Biochemist: The target is the ferric uptake regulation protein of Dyadobacter koreensis: MILSDEIKNYCTSKNLRCTNNRLMLADYLQKLEGKAEADTLYMMFRKNGIKISPATIYQMLDWMVRQGFVTRIPGDNRRNVYCVQPGPMVS

The starting nanobody, numbered sequentially along its chain, is: EVQLVESGGGLVQPGGSLRLSCVGSGRSLSGYNLGWYRQAPGQEPEFLARINIPGVTRYADSVKGRFTISRDLAKSTVYLQMDYLKPEDTAVYYCNALDPQRAREAWGQGTQVTVSS

This is the structural model for those sequences.
């Protein structure tokens, strides 16, 4: 199952708006094997020519974490790593 | 701190059904992603099913259509309904509660499910 589809379906079922940027963030996270720091995700938006603030990246990640689509894991250098919540991911 | 205890395992014939329960104590389960995993001897742990904080379910392909995760937050319980059981489903089954904001997990001690004629 693709994370962006799961999020889109949830938002639709609750009559919540789901912005294109949130769905793109989910797709980028999936492309990175479901695990990334916020900086990496921000750079993917930049490489694709999409203007977005780092604050917006953190707000979208925080929403995904609070809903349980993504887990926030403290990293060794005090940078958080964001992981897609368990699905059919090979360990 | 949440503590989890699984029950409902046992011996069942192929094609049979079992319902596993996992009771949480210490904290409400409402802030947790709740999941089921299994591990057979000599194999890596396998993800089976998850119900996240708002109640969205996800299943591994190996059990999709046969297993159903549900929860009753008022009873602090998460369930796994297992239908059409096969010998390959023989394993120790574990429930898991994950706080996605703190990356803190709790695991039960496991319950044995054996599918054999």
């Amino acid at each position: 199952m693709i994370l962006s589809d799961e999020i889109k379906n949830y938002c639709t079922s609750k009559n919540l708006r789901c912005t294109n940027n949130r769905l793109m963030l989910a797709d980028y996270l999936q492309k990175l094997e479901g695990k990334a720091e916020a900086d990496t995700l921000y750079m993917m938006f930049r490489k694709n020519g999409i203007k977005i603030s780092p604050a917006t990246i953190y707000q979208m990640l925080d929403w995904m974490v609070r809903q349980g689509f993504v887990t926030r894991i403290p990293g060794d250098n005090r940078r958080n790593v964001y992981c897609v919540q368990p699905g059919p991911m090979v360990s | 701190e949440v503590q989890l205890v699984e029950s409902g395992g046992g011996l069942v014939q192929p094609g049979g059904s079992l319902r596993l329960s996992c009771v949480g104590s210490g904290r409400s389960l409402s802030g947790y992603n709740l999941g089921w995993y299994r591990q057979a001897p000599g194999q890596e742990p396998e993800f089976l099913a998850r119900i996240n904080i708002p109640g969205v379910t996800r299943y591994a392909d190996s059990v999709k259509g046969r297993f159903t995760i549900s929860r009753d937050l008022a009873k602090s319980t998460v369930y796994l309904q297992m239908d059409y059981l096969k010998p390959e489903d023989t394993a120790v089954y574990y429930c898991n509660a994950l706080d996605p904001q703190r990356a803190r997990e709790a695991w039960g001690q496991g319950t044995q499910v054996t599918v054999s004629s």

Structural biologist: Every structure and binding effect here is a computed best guess, not a measurement.

Biochemist: The binder's Val56, in CDR2, rests against the target's Glu6, Tyr10 and Phe69. Does valine 56 to arginine strengthen binding?

Structural biologist: No, predicted binding gets much weaker, and no reliable complex emerges. A long, charged side chain probably fits poorly on this largely aromatic patch, despite the nearby glutamate.

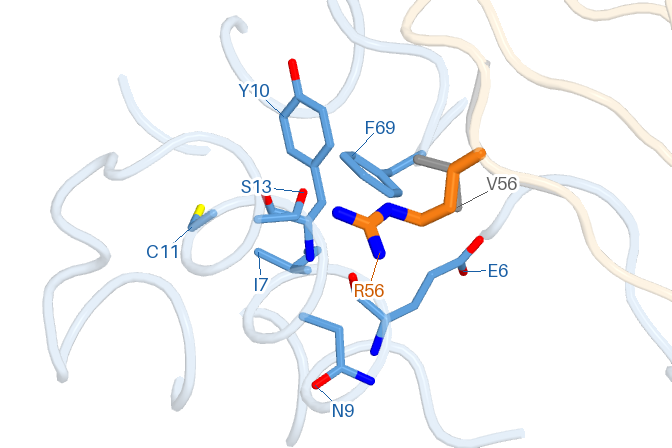
Valine 56 to arginine, overlaid on the template's pose, with the old side chain gray, the new one orange and target residues, including Glu6, Tyr10 and Phe69, blue. Throughout, dashed lines are the polar contacts of just the one model drawn; the discussion ignores those that don't recur across predictions.

Biochemist: Glu105, in CDR3, has no consistent contact with the target. Would glutamate 105 to glutamine be a gain or a loss?

Structural biologist: A large predicted gain, so this variant becomes the template for further substitutions. Gln105 hydrogen-bonds to the backbone of target Gly87, plausibly because an amide can donate a hydrogen bond where a carboxylate cannot. In the binder's framework, Tyr37 and Pro45 now meet target Pro88, and Tyr37 bonds to target Gln85, though some packing elsewhere is lost.

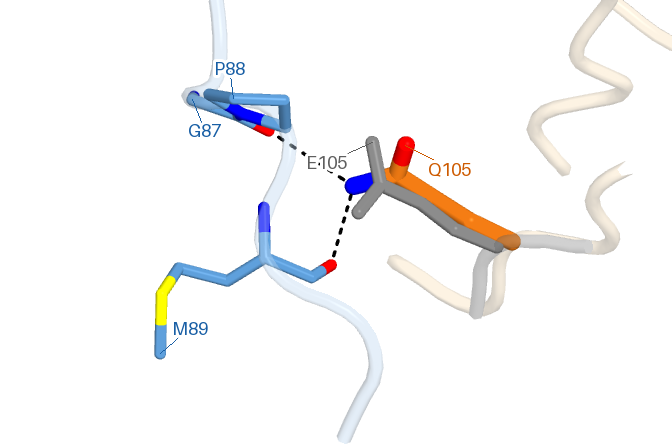
Glutamate 105 to glutamine, with target Gly87, Pro88 and Met89.

Biochemist: Asn52, in CDR2, bonds to the backbone of target Gln67 and touches Gly68, while CDR3's Ala103 lies against target Ile73. Should asparagine 52 to glycine with alanine 103 to serine go into affinity maturation?

Structural biologist: No; the pair is predicted to undermine binding severely, leaving the binder's placement uncertain. Glycine removes a contacting side chain and serine puts a hydroxyl beside a hydrophobic residue; either could be responsible.

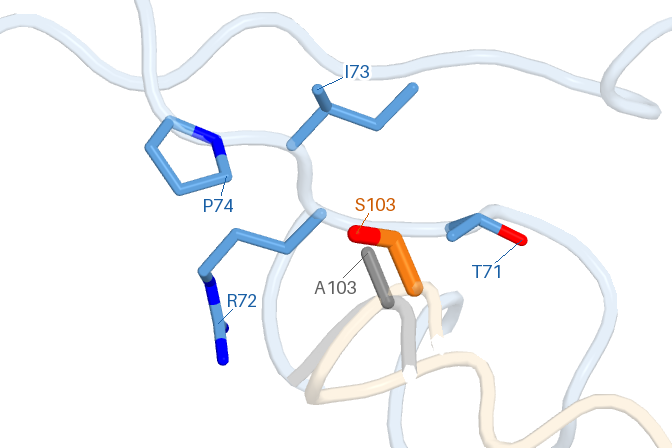
Alanine 103 to serine, with target Thr71, Arg72, Ile73 and Pro74.

Biochemist: Pro54, in CDR2, touches target Tyr10 and Gln67. What is the expected effect of proline 54 to alanine?

Structural biologist: It is expected to diminish this template's binding greatly. There is no dependable bound arrangement to explain why, though the loop may need proline's rigidity in these surroundings.

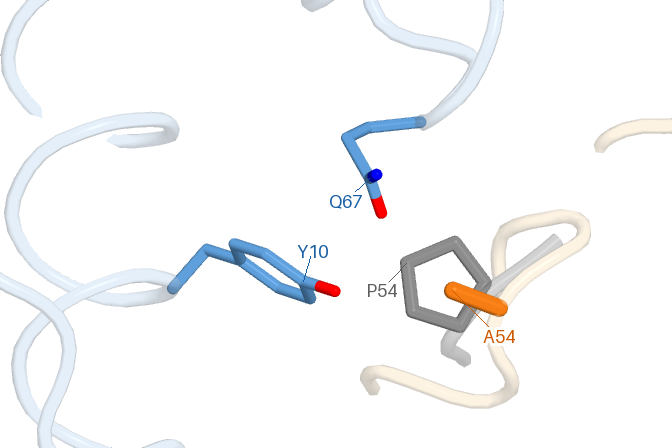
Proline 54 to alanine, with target Tyr10 and Gln67.

Biochemist: Leu98, in CDR3, sits against target Thr71 and Pro86. Does leucine 98 to arginine strengthen binding?

Structural biologist: No, modelled binding gets far weaker. Arginine keeps that packing and bonds to the target backbone at Gly87 and Val90, but the binder's Asn52, Arg58 and Gln105 each lose a bond to the target backbone. It may displace Gln105 from Gly87.

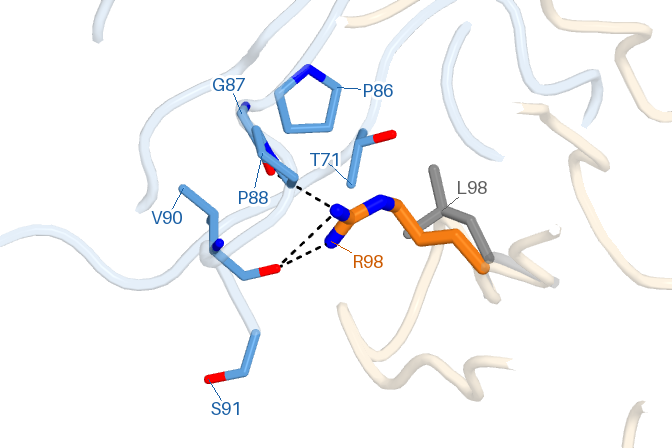
Leucine 98 to arginine, with target Thr71, Pro86, Gly87 and Val90.

Biochemist: Back to the binder's Asn52, which contacts target Gln67 and Gly68. Would asparagine 52 to serine be a gain or a loss?

Structural biologist: A large predicted loss. Serine only grazes those residues, and the binder's Arg58 and Gln101 lose hydrogen bonds. It is probably too small to keep CDR2 seated.

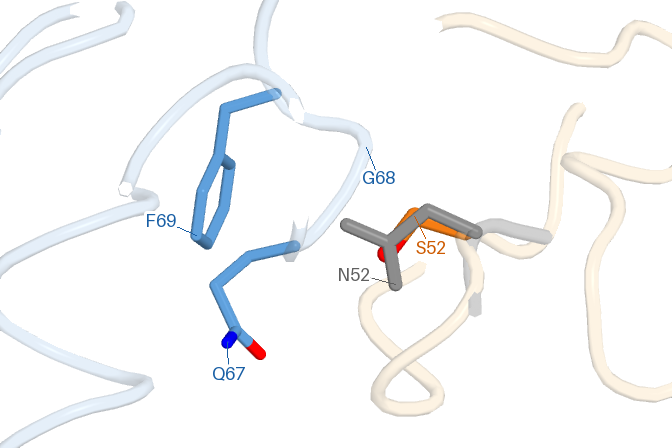
Asparagine 52 to serine, with target Gln67, Gly68 and Phe69.

Biochemist: At that same contact, should asparagine 52 to phenylalanine go into affinity maturation?

Structural biologist: No; predicted binding suffers badly. The ring lies against target Gly68 and Phe69, but target Glu6 loses its salt bridge to the binder's Arg50 and its contact with Val56. The rigid bulk may push these neighbours aside.

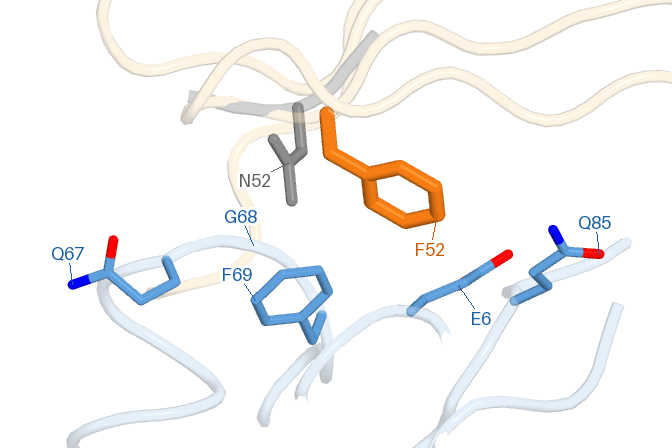
Asparagine 52 to phenylalanine, with target Glu6, Gln67, Gly68 and Phe69.

Biochemist: The binder's Val56 still meets target Glu6, Tyr10 and Phe69. What is the expected effect of valine 56 to isoleucine?

Structural biologist: It is expected to diminish binding sharply. Isoleucine keeps all three partners, but the binder's Asn52 loses its contacts and Arg58 its bond to target Phe69. Even one extra carbon may be enough to shift the loop.

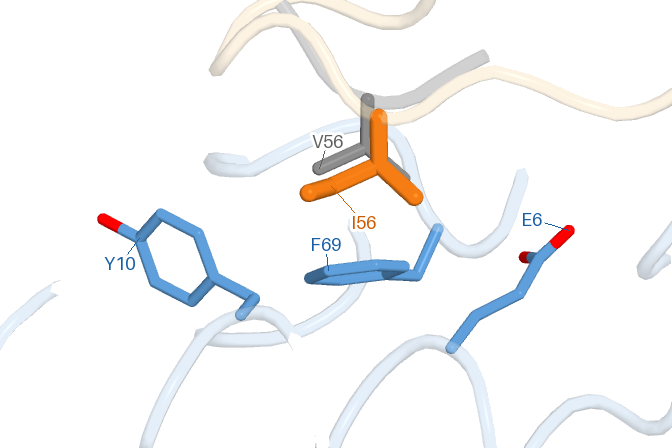
Valine 56 to isoleucine, with target Glu6, Tyr10 and Phe69.

Biochemist: Asn33 in CDR1 and Arg50 in CDR2 both bond to the backbone of target Gly68, and Arg50 forms a salt bridge with target Glu6. Does asparagine 33 to glycine with arginine 50 to lysine strengthen binding?

Structural biologist: No, computed binding gets much weaker, with no convincing complex. Glycine lacks the amide and lysine offers fewer hydrogen bonds than arginine, so the hold on Gly68 may fail. Their effects can't be separated.

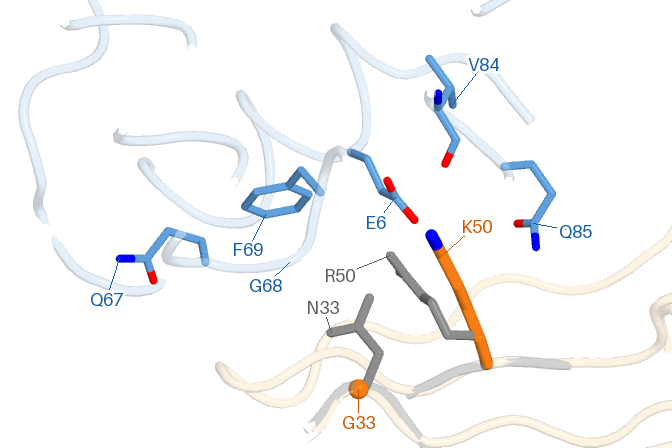
Asparagine 33 to glycine and arginine 50 to lysine, overlaid on the template's pose, with target Glu6, Gly68 and Gln85.

Biochemist: The binder's Asn33 also fits closely against target Gly68. Would asparagine 33 to histidine alone be a gain or a loss?

Structural biologist: A heavy predicted loss, and the binder finds no settled position. The ring probably cannot reproduce the small amide's geometry so near the target backbone.

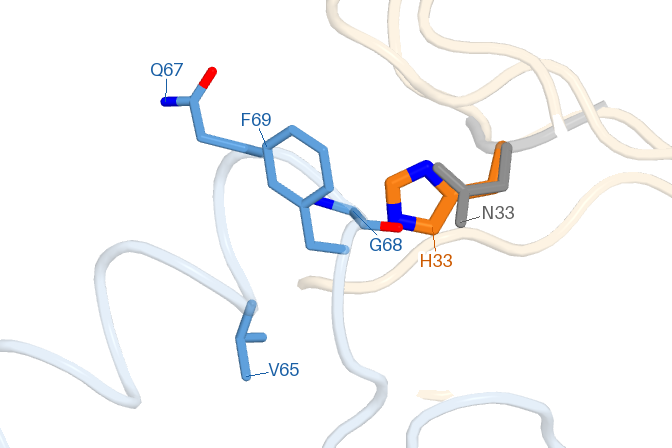
Asparagine 33 to histidine, overlaid on the template's pose, with target Val65, Gln67, Gly68 and Phe69.

Biochemist: CDR2's Arg58 touches target Met1, pairs with Glu6, and bonds to Gln85 and the backbones of Phe69 and Val84. CDR3's Pro100 touches target Gly68 and shares a backbone hydrogen bond with Arg72. Should arginine 58 to phenylalanine with proline 100 to serine go forward?

Structural biologist: No; together they are predicted to undermine binding greatly. Ser100 keeps the backbone bond and adds one to target Val65. Phe58 only packs against target Met1, Glu6 and Phe69, and the binder's Arg50 loses its salt bridge too. Losing Arg58's polar network is a likely cause, though neither substitution is isolated.

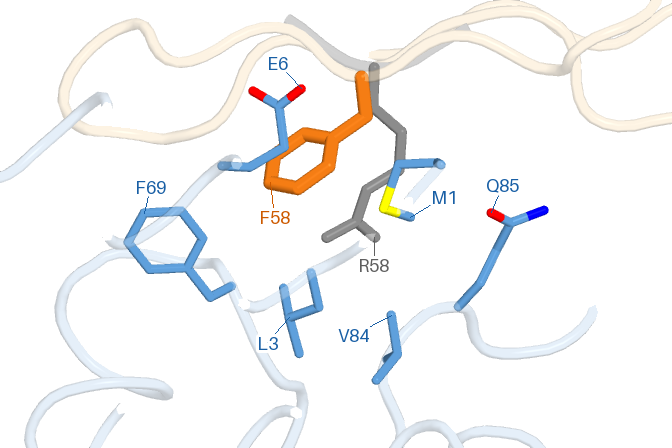
Arginine 58 to phenylalanine, with target Met1, Glu6, Phe69, Val84 and Gln85.

Biochemist: The binder's Asn52 meets target Gln67 and Gly68, and its Leu98 meets target Thr71 and Pro86. What is expected from asparagine 52 to tyrosine with leucine 98 to asparagine?

Structural biologist: Greatly diminished binding is expected, with no trustworthy placement. Tyrosine may crowd CDR2, asparagine may sacrifice hydrophobic packing, or both.

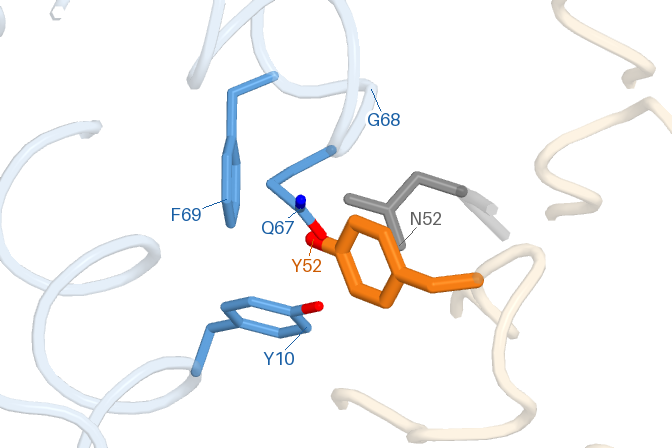
Asparagine 52 to tyrosine, with target Tyr10, Gln67, Gly68 and Phe69.

Biochemist: Asn52 has those same contacts, while CDR3's Arg104 has no lasting ones. Does asparagine 52 to leucine with arginine 104 to lysine strengthen binding?

Structural biologist: Yes, predicted binding strengthens, and both enter the template. Leu52 lies against target Phe69, while Lys104 just brushes target Ser91. Among other shifts, the binder's Arg50 trades its salt bridge for a bond to target Gln85, which Tyr37 releases. Leucine may supply hydrophobic contact without a ring's bulk, but the credit belongs to the pair.

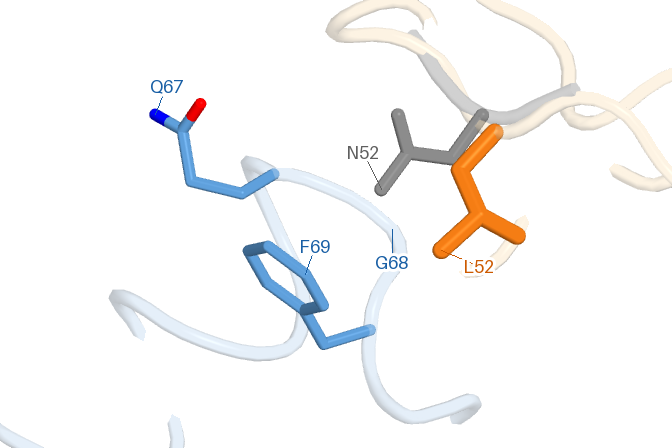
Asparagine 52 to leucine, with target Gln67, Gly68 and Phe69.

Biochemist: The binder's Ala103 touches target Ile73. Would alanine 103 to valine be a gain or a loss?

Structural biologist: A large computed loss, with no well-defined complex. There is probably too little room for a branched side chain.

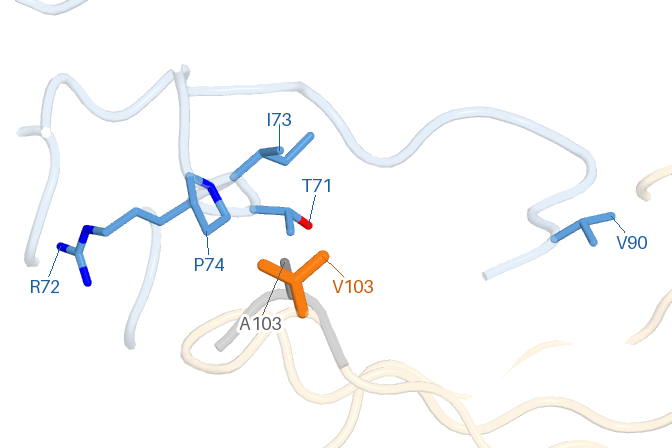
Alanine 103 to valine, with target Thr71, Ile73, Pro74 and Val90.

Biochemist: In the current template, Pro54 still touches target Tyr10 and Gln67. Should proline 54 to alanine go into affinity maturation here?

Structural biologist: Yes; it is now predicted to boost binding, and it joins the template. Ala54 keeps both contacts, reaches target Phe69 and forms a backbone-to-backbone hydrogen bond with Gln67, while the binder's Leu52 gains contact with target Gly68. Alanine has the backbone NH that proline lacks. Perhaps that helps only once the binder's Asn52 no longer claims the Gln67 backbone.

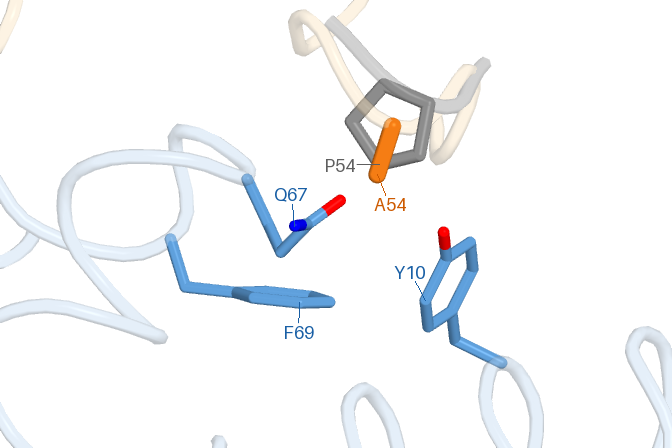
Proline 54 to alanine, with target Tyr10, Gln67 and Phe69.

Biochemist: The binder's Arg58 engages target Met1, Glu6, Phe69, Val84 and Gln85. What is the expected effect of arginine 58 to lysine?

Structural biologist: It is expected to diminish binding. Lysine keeps the Glu6 salt bridge but loses the hydrogen bonds to Phe69, Val84 and Gln85, suggesting that charge alone cannot replace arginine's branched guanidinium group.

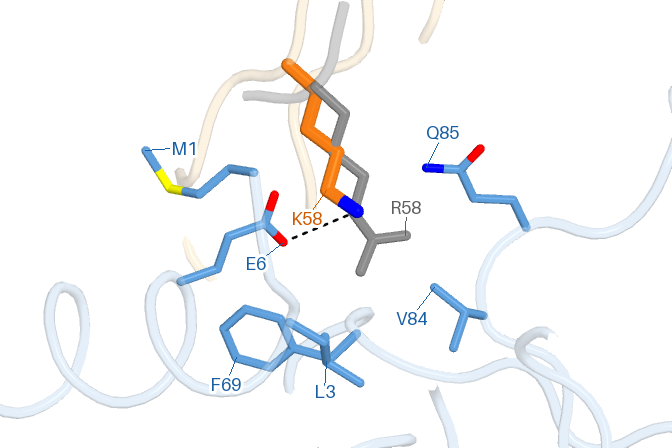
Arginine 58 to lysine, with target Met1, Glu6, Phe69, Val84 and Gln85.

Biochemist: Which design is best overall?

Structural biologist: The one combining glutamate 105 to glutamine, asparagine 52 to leucine, arginine 104 to lysine and proline 54 to alanine. It has a confidently modelled interface and is predicted to bind far better than the starting nanobody: EVQLVESGGGLVQPGGSLRLSCVGSGRSLSGYNLGWYRQAPGQEPEFLARILIAGVTRYADSVKGRFTISRDLAKSTVYLQMDYLKPEDTAVYYCNALDPQRAKQAWGQGTQVTVSS

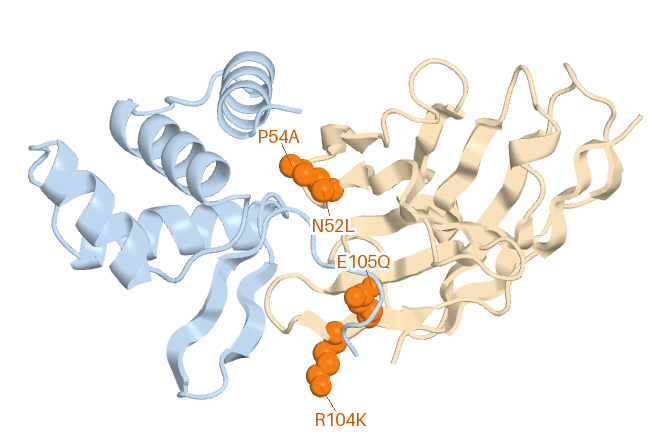
The final complex, with the target pale blue, the binder pale orange and the substituted side chains as orange spheres.

Biochemist: So what does this target want from a binder?

Structural biologist: The predictions favor hydrogen bonds to the target's loop backbones, supported by closely sized packing. On the binder, that means Asn33 for target Gly68, Arg58 for the network around target Glu6, Phe69, Val84 and Gln85, and a neutral amide at 105 for target Gly87 and Val90.

They also favor compact hydrophobic residues, Leu52, Ala54 and Val56, on the target's Tyr10 and Phe69 patch, with Ala54 helping only in the template carrying Leu52 and Lys104. In CDR3, Leu98 suits target Pro86 and the small Ala103 suits target Ile73. The binder's Arg50 and Pro100 also remain in contact, though neither is varied alone.

The predictions disfavor tiny or aromatic residues at binder position 52, added bulk at 33, 56 or 103, arginine at 98 and replacing Arg58, even with another positive charge.